# Shaping a Minibinder Against a DUF6314 Protein

The target is a DUF6314 domain-containing protein from the Terrabacteria group: MLLPTDLLGEWELRRTVDDRLAGQRGTVTGTTTLTSTGPDEVRWDEAGTMHFGGRATPVSRTLFVRRAPDDRWTVHFADGRVFHDWAWGERVDHPCTPDHYAGVLDGDAGHWTVRWEAHGPAKDYVLVSDLRRRSHAAD

The starting binder has 86 residues: MRLMKENAEELGKRAGEDFLREPLFKLFKGQGVKVTDKALRKWLRSYIRDFAKKNKIPVGFSEGDEKTIDEMVDVIMKLVKEELKK

In silico complex, binder last:
Amino acid sequence: MLLPTDLLGEWELRRTVDDRLAGQRGTVTGTTTLTSTGPDEVRWDEAGTMHFGGRATPVSRTLFVRRAPDDRWTVHFADGRVFHDWAWGERVDHPCTPDHYAGVLDGDAGHWTVRWEAHGPAKDYVLVSDLRRRSHAAD
Amino acid sequence: MRLMKENAEELGKRAGEDFLREPLFKLFKGQGVKVTDKALRKWLRSYIRDFAKKNKIPVGFSEGDEKTIDEMVDVIMKLVKEELKK
């Protein structure tokens, strides 16, 4: 069971984006950084470039992972709305009506993944993020 | 019908409503992914040309056509920003 505080630091991000309905795939490459901003908060930043549909698009995201008094952690968007629970290795859900997102965070403190399946009336996406600790030696 | 200054706002609204239903845009919104205004404008210029082809609306590369596309981008940027506030 990994906590957000076990994952602090910089990570090389590689994500695949698979549009199963259209049969199209894209990738995101970049950096993910988890930073402690207090005893009950970890900031989770992404910055990268998405290659999809023949376009290269800079993308970013900032999330905040917050600990409640009962020691459960929850992931929030930057505006404070809840995104999903932090539940290592277990299915988490994010309803965004009419769509629904199901996710899993799994791995270890050197290499972890985030998988999302997005389902809706006109979409069927699979996103897989692969995160490996960034090394400064001989890269 | 062809892309013209006189119909840029209406075609911009049509293209923008289409863009808001794009599965990729909805995925970005649902996952909290952000794109800079500069990058979004670039995406929208390409999207408008794809939209015009799909709807059989002639558009070229003249300075007038490019300025009309930029006007449509402005219309769509407003729609996108309003949508992201929801």
């Amino acid at each position: 069971m990994l906590l957000p505080t076990d994952l602090l630091g910089e990570w090389e991000l590689r994500r695949t984006v698979d549009d199963r309905l259209a049969g199209q795939r894209g990738t995101v490459t970049g950096t993910t950084t988890l930073t402690s901003t207090g005893p009950d908060e970890v900031r989770w930043d992404e910055a990268g470039t998405m290659h999809f549909g023949g376009r290269a698009t800079p993308v970013s995201r900032t999330l905040f992972v917050r600990r409640a008094p009962d020691d459960r952690w929850t992931v929030h968007f930057a505006d404070g709305r809840v995104f999903h629970d932090w539940a290592w290795g277990e299915r988490v859900d994010h309803p965004c009506t009419p769509d629904h997102y199901a996710g899993v965070l799994d791995g270890d403190a050197g290499h972890w993944t985030v998988r999302w399946e997005a389902h809706g009336p006109a979409k069927d996406y699979v996103l897989v993020s692969d995160l490996r600790r960034r090394s400064h030696a001989a890269d | 019908m062809r892309l013209m200054k006189e119909n840029a706002e209406e075609l911009g609204k049509r293209a923008g409503e289409d863009f808001l239903r794009e599965p990729l845009f909805k995925l970005f919104k649902g996952q909290g992914v952000k794109v800079t205004d500069k990058a979004l404008r670039k995406w929208l210029r390409s999207y408008i040309r794809d939209f015009a082809k799909k709807n059989k609306i002639p558009v070229g590369f003249s300075e007038g056509d490019e300025k009309t596309i930029d006007e449509m981008v402005d219309v769509i940027m407003k729609l996108v920003k309003e949508e992201l506030k929801k």

The site consists mostly of β-strands. Binder helix 2 lays Leu24, Leu27 and Phe28 against target Met50, Phe52, Val59, Tyr101, Tyr125 and Leu127. The following loop pairs with the backbone of target Ser60, and helix 3 meets target Arg55. All structures and effects described here come from prediction, not experiment.

## Helix 2 and the adjoining loop

The first design makes the substitution Gly32Pro in the binder's loop, where glycine grazes target Ser60, Arg61 and Phe77. Predicted affinity falls sharply. The binder can no longer be placed reliably, perhaps because proline forbids a turn that glycine allows.

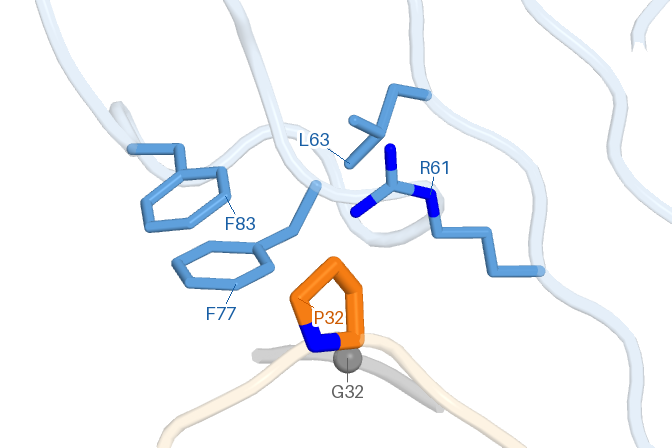
Gly32Pro, with the old residue in gray, the new one in orange, and target Arg61, Leu63, Phe77 and Phe83 in blue. These views use one predicted model apiece and draw its polar contacts as dashes; the text follows the consensus of the predictions, so the two can differ.

Gly30Asp adds a side chain to helix 2 where glycine offers only a backbone hydrogen bond to target His94. The predicted effect is positive, and this becomes the working design, the base on which substitutions are made and judged. Aspartate keeps that bond, rests against target Cys96 and Tyr101, hydrogen-bonds to Tyr101 and forms a salt bridge with Lys123. These gains apparently outweigh repulsion from nearby target Asp99.

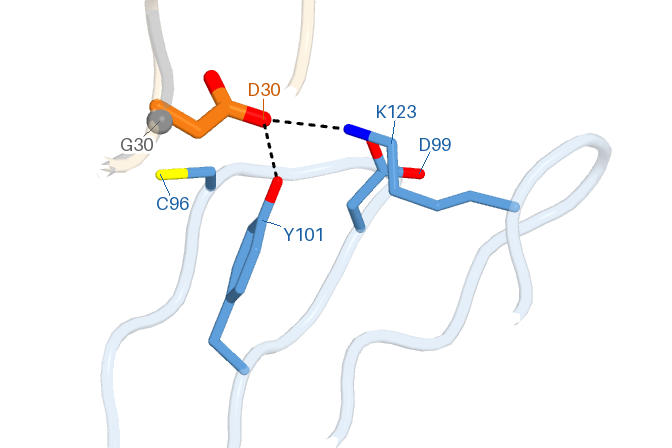
Gly30Asp beside target Cys96, Asp99, Tyr101 and Lys123.

Leu27Tyr replaces a leucine lying against target Tyr101, Tyr125 and Leu127. Predicted affinity decreases. Tyrosine keeps Leu127 but trades both target aromatics for Val17, Met50 and a hydrogen bond to Arg15, suggesting that the larger ring fits leucine's place poorly.

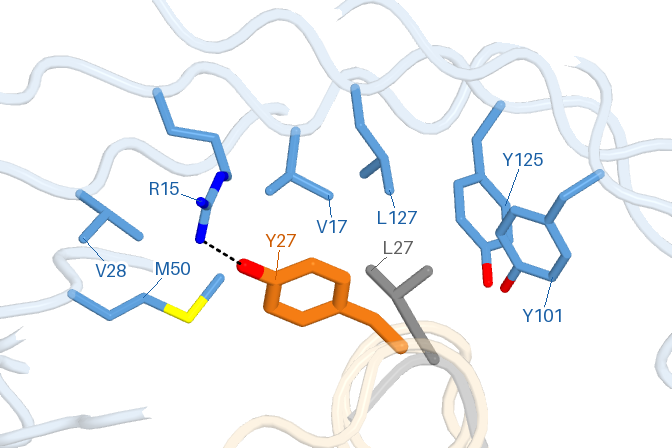
Leu27Tyr with target Arg15, Val17, Met50, Tyr101, Tyr125 and Leu127.

Lys26Glu and Leu27Lys together alter that leucine and its neighbor, which touches target Lys123. The pair is predicted to destabilize the complex severely. Salt bridges join Glu26 to target Lys123 and Lys27 to target Asp19, but leucine's packing is gone and binder Phe28 leaves target Val59. The ion pairs seem a poor exchange for nonpolar contact.

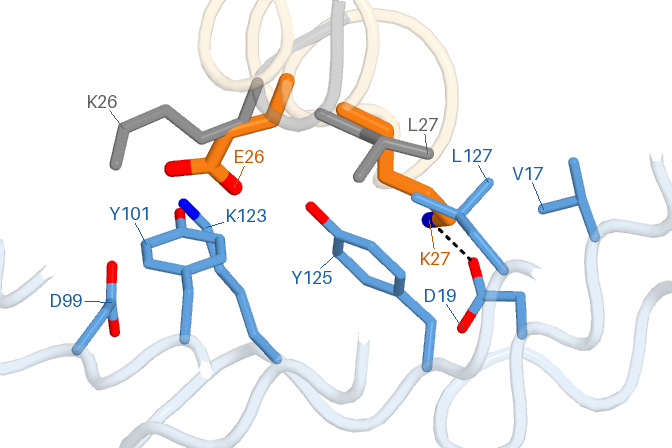
Lys26Glu and Leu27Lys near target Asp19, Tyr101, Lys123 and Tyr125.

Pro23Trp puts a large aromatic ring where proline rests on target Tyr125. The predicted effect is negative. Tryptophan reaches target Val17, Asp19, Gly26, Met50 and Phe52, and binder Trp43 gains target Phe52 and Thr57. However, position 23 gives up Tyr125 and binder Phe28 loses target Val59, so the ring may disturb the seating of the helix.

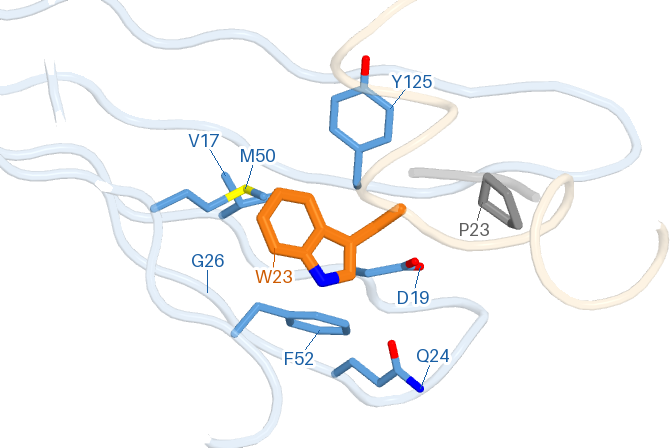
Pro23Trp with target Val17, Asp19, Met50, Phe52 and Tyr125.

Asp30Ile and Val33Asn change the aspartate bonded to target Tyr101 and Lys123 and a loop valine that touches target Val59. Predicted affinity falls steeply. Isoleucine lies against target His94, Cys96 and Tyr101 without polar bonds, asparagine only skims the surface, and binder Phe28 loses target Met50. Each substitution removes a chemically matched contact, so either could be responsible.

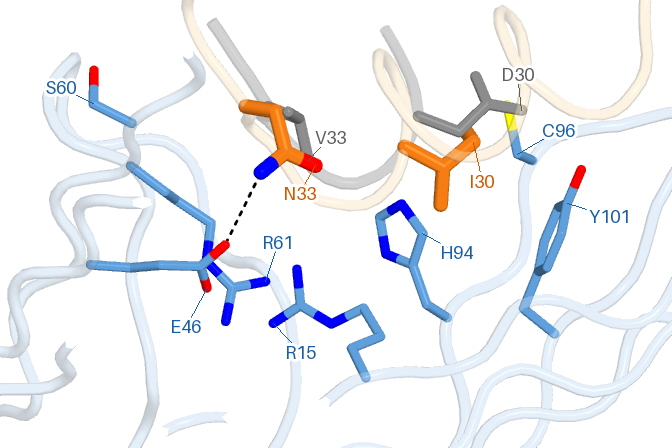
Asp30Ile and Val33Asn with target Ser60, Arg61, His94, Cys96 and Tyr101.

Leu27Lys alone changes just the residue facing target Tyr101, Tyr125 and Leu127. By the model, this design is much less likely to bind. Lysine lies along target Val17, Tyr125 and Leu127, where partly burying its charge is probably costly.

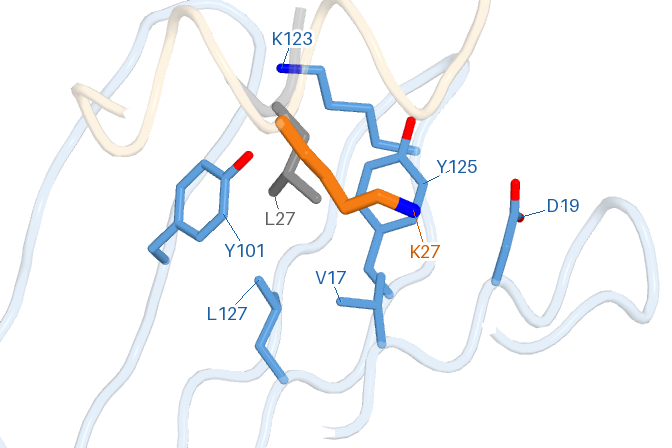
Leu27Lys among target Val17, Tyr101, Tyr125 and Leu127.

The next design combines Leu27Lys with Asp50Asn, at a helix 3 position that brushes target Arg55. The predicted effect is strongly negative. Lys27 now touches target Phe52 and pairs with Asp19, while binder Asn50 makes no lasting contact. The lysine alone could account for the loss.

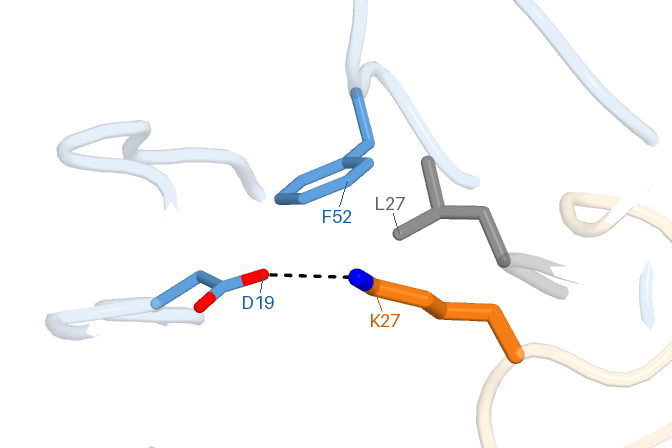
Leu27Lys near target Asp19 and Phe52, with the old binder superimposed on the new pose.

Asp30Lys reverses the charge facing target Lys123, and the accompanying Gln31Glu alters a glutamine that contacts target Arg61, Phe83 and Tyr101. Predicted affinity decreases greatly. No reliable arrangement of the complex emerges. Repulsion from target Lys123 or a new charge beside the aromatic rings is plausible, but the two cannot be separated.

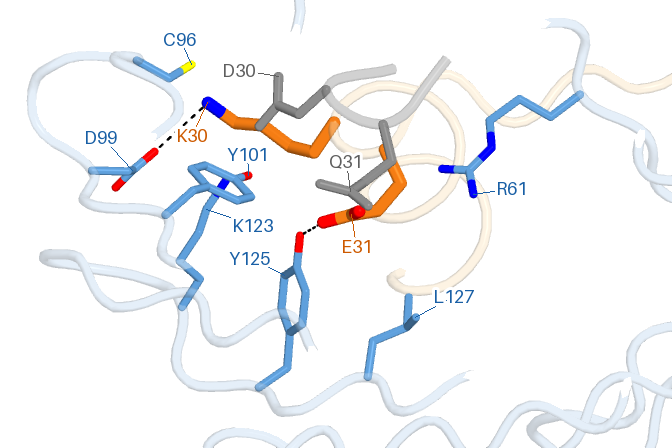
Asp30Lys and Gln31Glu with target Arg61, Asp99, Tyr101 and Lys123.

Asp30Glu lengthens the acidic side chain that engages target Tyr101 and Lys123. Predicted affinity is essentially unchanged, and the working design retains aspartate. Glutamate makes the same contacts, so there appears to be room for its extra methylene group.

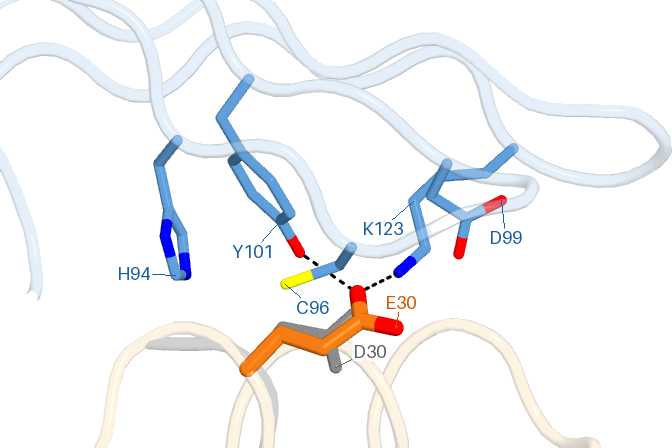
Asp30Glu beside target His94, Cys96, Asp99, Tyr101 and Lys123.

## The target strand from Thr57 to Ser60

Ala39Leu enlarges a helix 3 residue that lightly touches target Thr57 and Pro58. It is predicted to destabilize the complex substantially. Leucine settles against Pro58, a contact that does not itself explain the loss; the side chain may be too large for the gap.

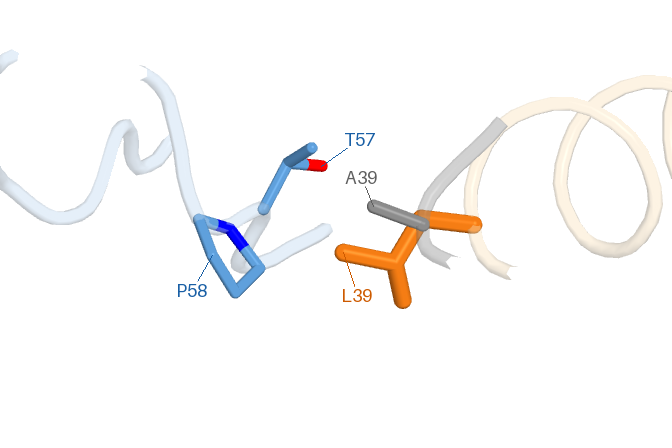
Ala39Leu next to target Thr57 and Pro58.

Ala39Val changes the same alanine, together with Lys34Glu at the loop residue whose backbone pairs with target Ser60. The predicted effect is neutral, and neither is kept. The pairing survives, as expected of a main-chain bond, and valine meets target Pro58, perhaps fitting because it is smaller than leucine. Binder Lys26 and Gln31 gain hydrogen bonds to target Ala122 and Tyr125, respectively, while binder Trp43 loses target Arg55.

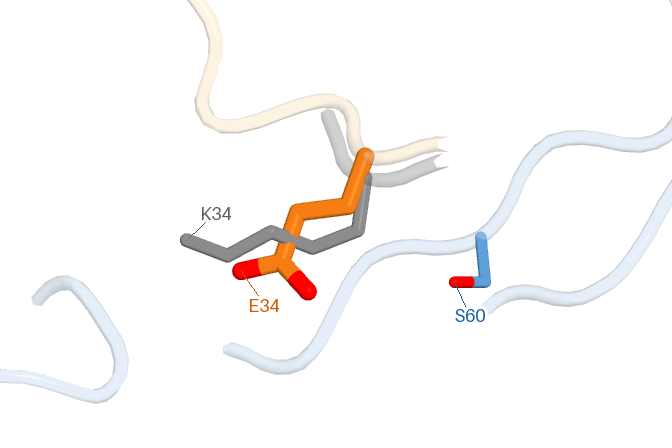
Lys34Glu opposite target Ser60.

## The nonpolar face around target Met50

Pro23Val and Phe28Tyr replace the proline on target Tyr125 and the phenylalanine on target Met50 and Val59. This design is far less likely to bind, by the model. The binder shifts: Tyr28 retains only Met50, and Val23 has no stable partner. Binder Leu24 loses target Met50 and Phe52, and binder Leu27 loses target Tyr125. New contacts from binder Lys26 to target Asp19 and Tyr125 apparently cannot compensate.

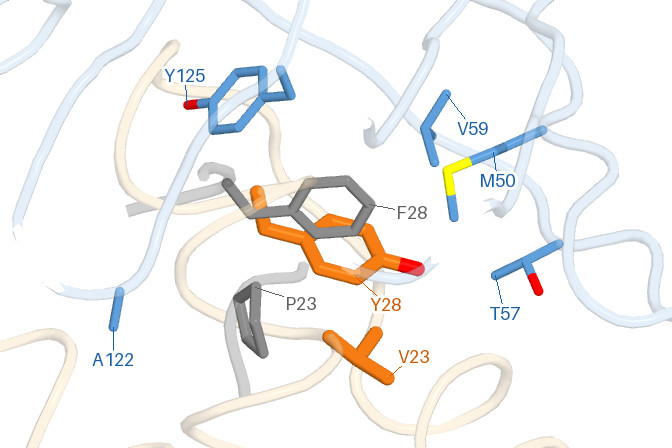
Pro23Val and Phe28Tyr with target Met50, Thr57, Val59 and Tyr125.

Glu22Ser and Phe28Met change a loop glutamate with no regular target partner and that same phenylalanine on Met50 and Val59. Predicted affinity rises, and both join Asp30 in the working design. Serine only grazes target Asp19, and methionine makes no persistent contact. Elsewhere, binder Pro23 gains target Gln24 and Phe52, and binder Lys26 forms a salt bridge with target Asp19, although binder Leu24 and Leu27 lose target Phe52 and Tyr125, respectively. The benefit may come indirectly from reseating helix 2, and neither substitution can be credited alone.

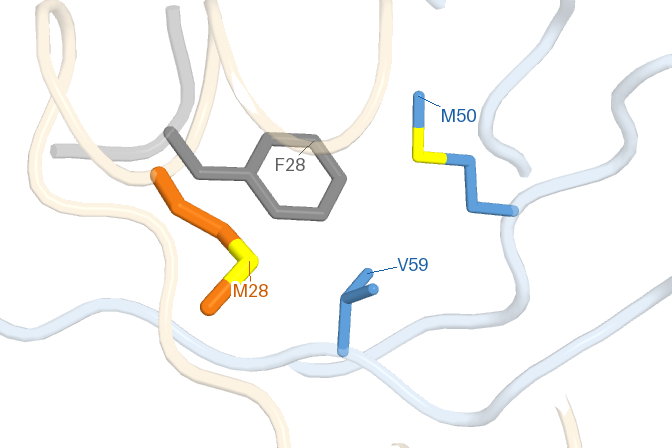
Phe28Met near target Met50 and Val59.

Val35Ile extends a loop residue that skims target Thr57, Pro58 and Val59. Predicted affinity holds steady, so valine stays. Isoleucine rests on Thr57, probably too small an addition to matter.

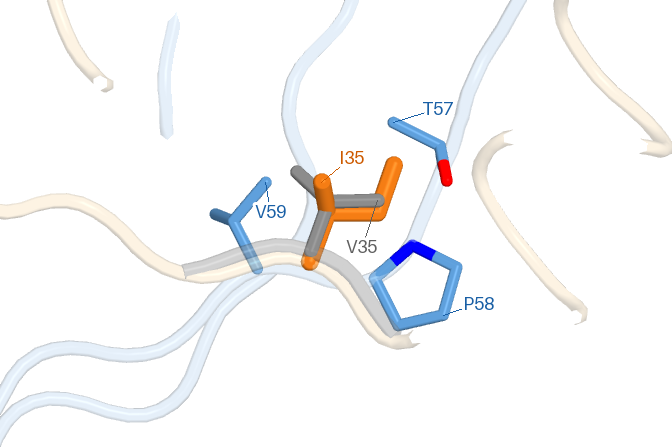
Val35Ile alongside target Thr57, Pro58 and Val59.

Leu27Pro replaces the leucine, which now lies against target Val17, Met50 and Leu127. By the model, binding is about as likely as before, and leucine is retained. Proline keeps Val17 and Leu127, while binder Pro23 gains target Val17, Arg25 and Gly26. Proline often disrupts helices, but its compact, nonpolar ring may suit this surface better than tyrosine or lysine, though those were tried in an earlier working design.

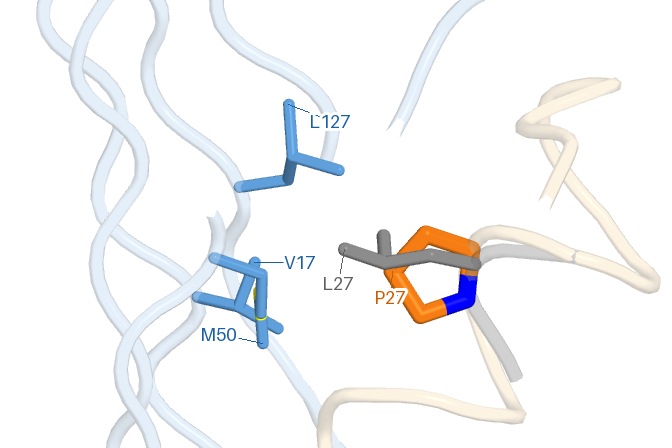
Leu27Pro among target Val17, Met50 and Leu127.

## The edges near target Arg55, Lys123 and Asp19

Trp43Tyr shrinks the helix 3 ring that covers target Phe52, Arg55, Ala56 and Thr57. The predicted effect is negligible, and tryptophan remains. Tyrosine keeps Arg55 and Thr57, and new contacts from binder Leu24 to target Thr57 and binder Ala39 to target Pro58 may offset the smaller footprint.

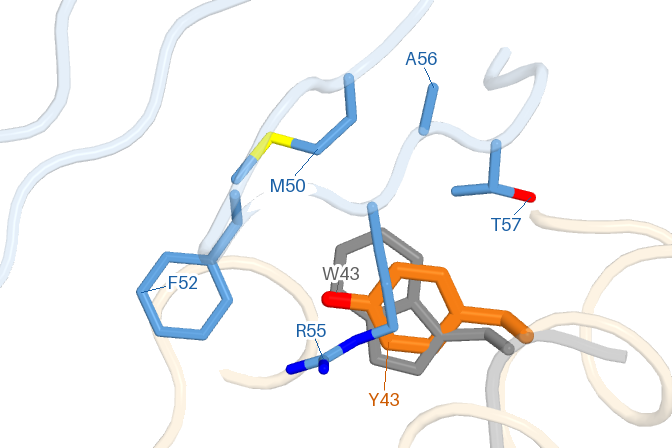
Trp43Tyr with target Phe52, Arg55, Ala56 and Thr57.

Asp30Asn neutralizes the aspartate, which now hydrogen-bonds to target Tyr101 and Tyr125 and pairs with Lys123. Predicted affinity scarcely moves, so aspartate is kept. Asparagine preserves the Tyr101 bond and contacts target His94 and Cys96. The salt bridge disappears, as do the one from binder Lys26 to target Asp19 and a hydrogen bond from binder Gln31 to target Arg61. Hydrogen bonding to Tyr101 may therefore matter more here than charge.

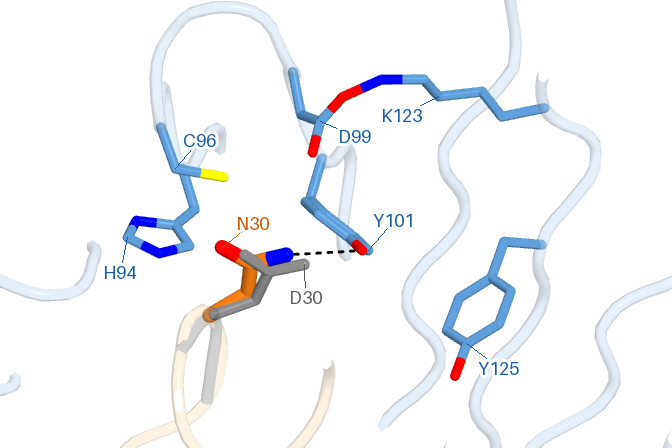
Asp30Asn beside target His94, Cys96, Tyr101, Lys123 and Tyr125.

Lys26Leu replaces a lysine that pairs with target Asp19 and touches Tyr125, while Glu71Lys alters a helix 4 residue outside the interface. The complex is predicted to be about equally stable, and neither is adopted. Leucine keeps Tyr125, and Lys71 finds no partner. Binder Leu24 and Val33 gain target Thr57 and Arg61, respectively, which may balance the lost salt bridge.

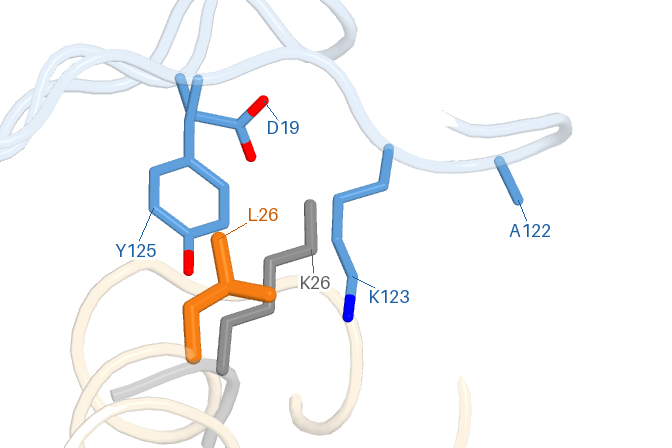
Lys26Leu with target Asp19, Ala122, Lys123 and Tyr125.

## The whole interface

The best design carries Glu22Ser, Phe28Met and Gly30Asp. Its predicted affinity exceeds that of the starting binder, and its interface is modelled with confidence.

Its sequence is: MRLMKENAEELGKRAGEDFLRSPLFKLMKDQGVKVTDKALRKWLRSYIRDFAKKNKIPVGFSEGDEKTIDEMVDVIMKLVKEELKK

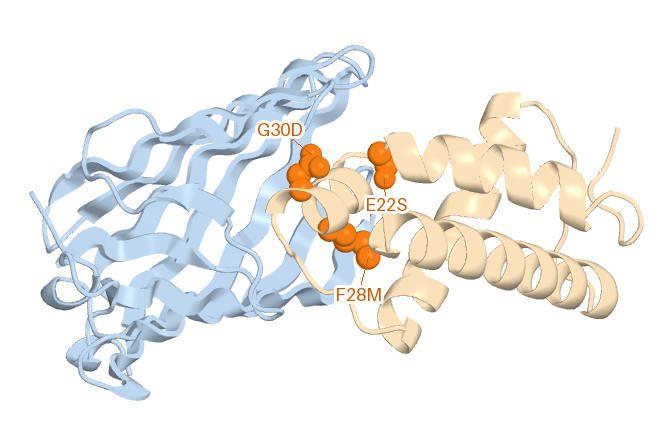
The final complex, with the target in pale blue, the binder in pale orange and the side chains that differ from the start as orange spheres.

The predictions favor a nonpolar face on helix 2, with binder Pro23, Leu24 and Leu27 covering target Val17, Met50, Phe52 and Leu127. Position 30 does best with a side chain that hydrogen-bonds to target Tyr101: aspartate, glutamate or asparagine. Binder Gln31 meets target Arg61 and Trp116, binder Val33 covers target Val59, and position 34 supplies backbone pairing to target Ser60. On helix 3, tryptophan or tyrosine at 43 lies over target Arg55, which binder Ser46, Tyr47 and Asp50 also contact. The salt bridges at positions 26 and 30 appear dispensable.

In the binder, the predictions disfavor lysine or tyrosine at 27, tryptophan at 23, leucine at 39 and proline at 32. Isoleucine or lysine at 30 and tyrosine at 28 also warrant caution, although each was tried only alongside another substitution.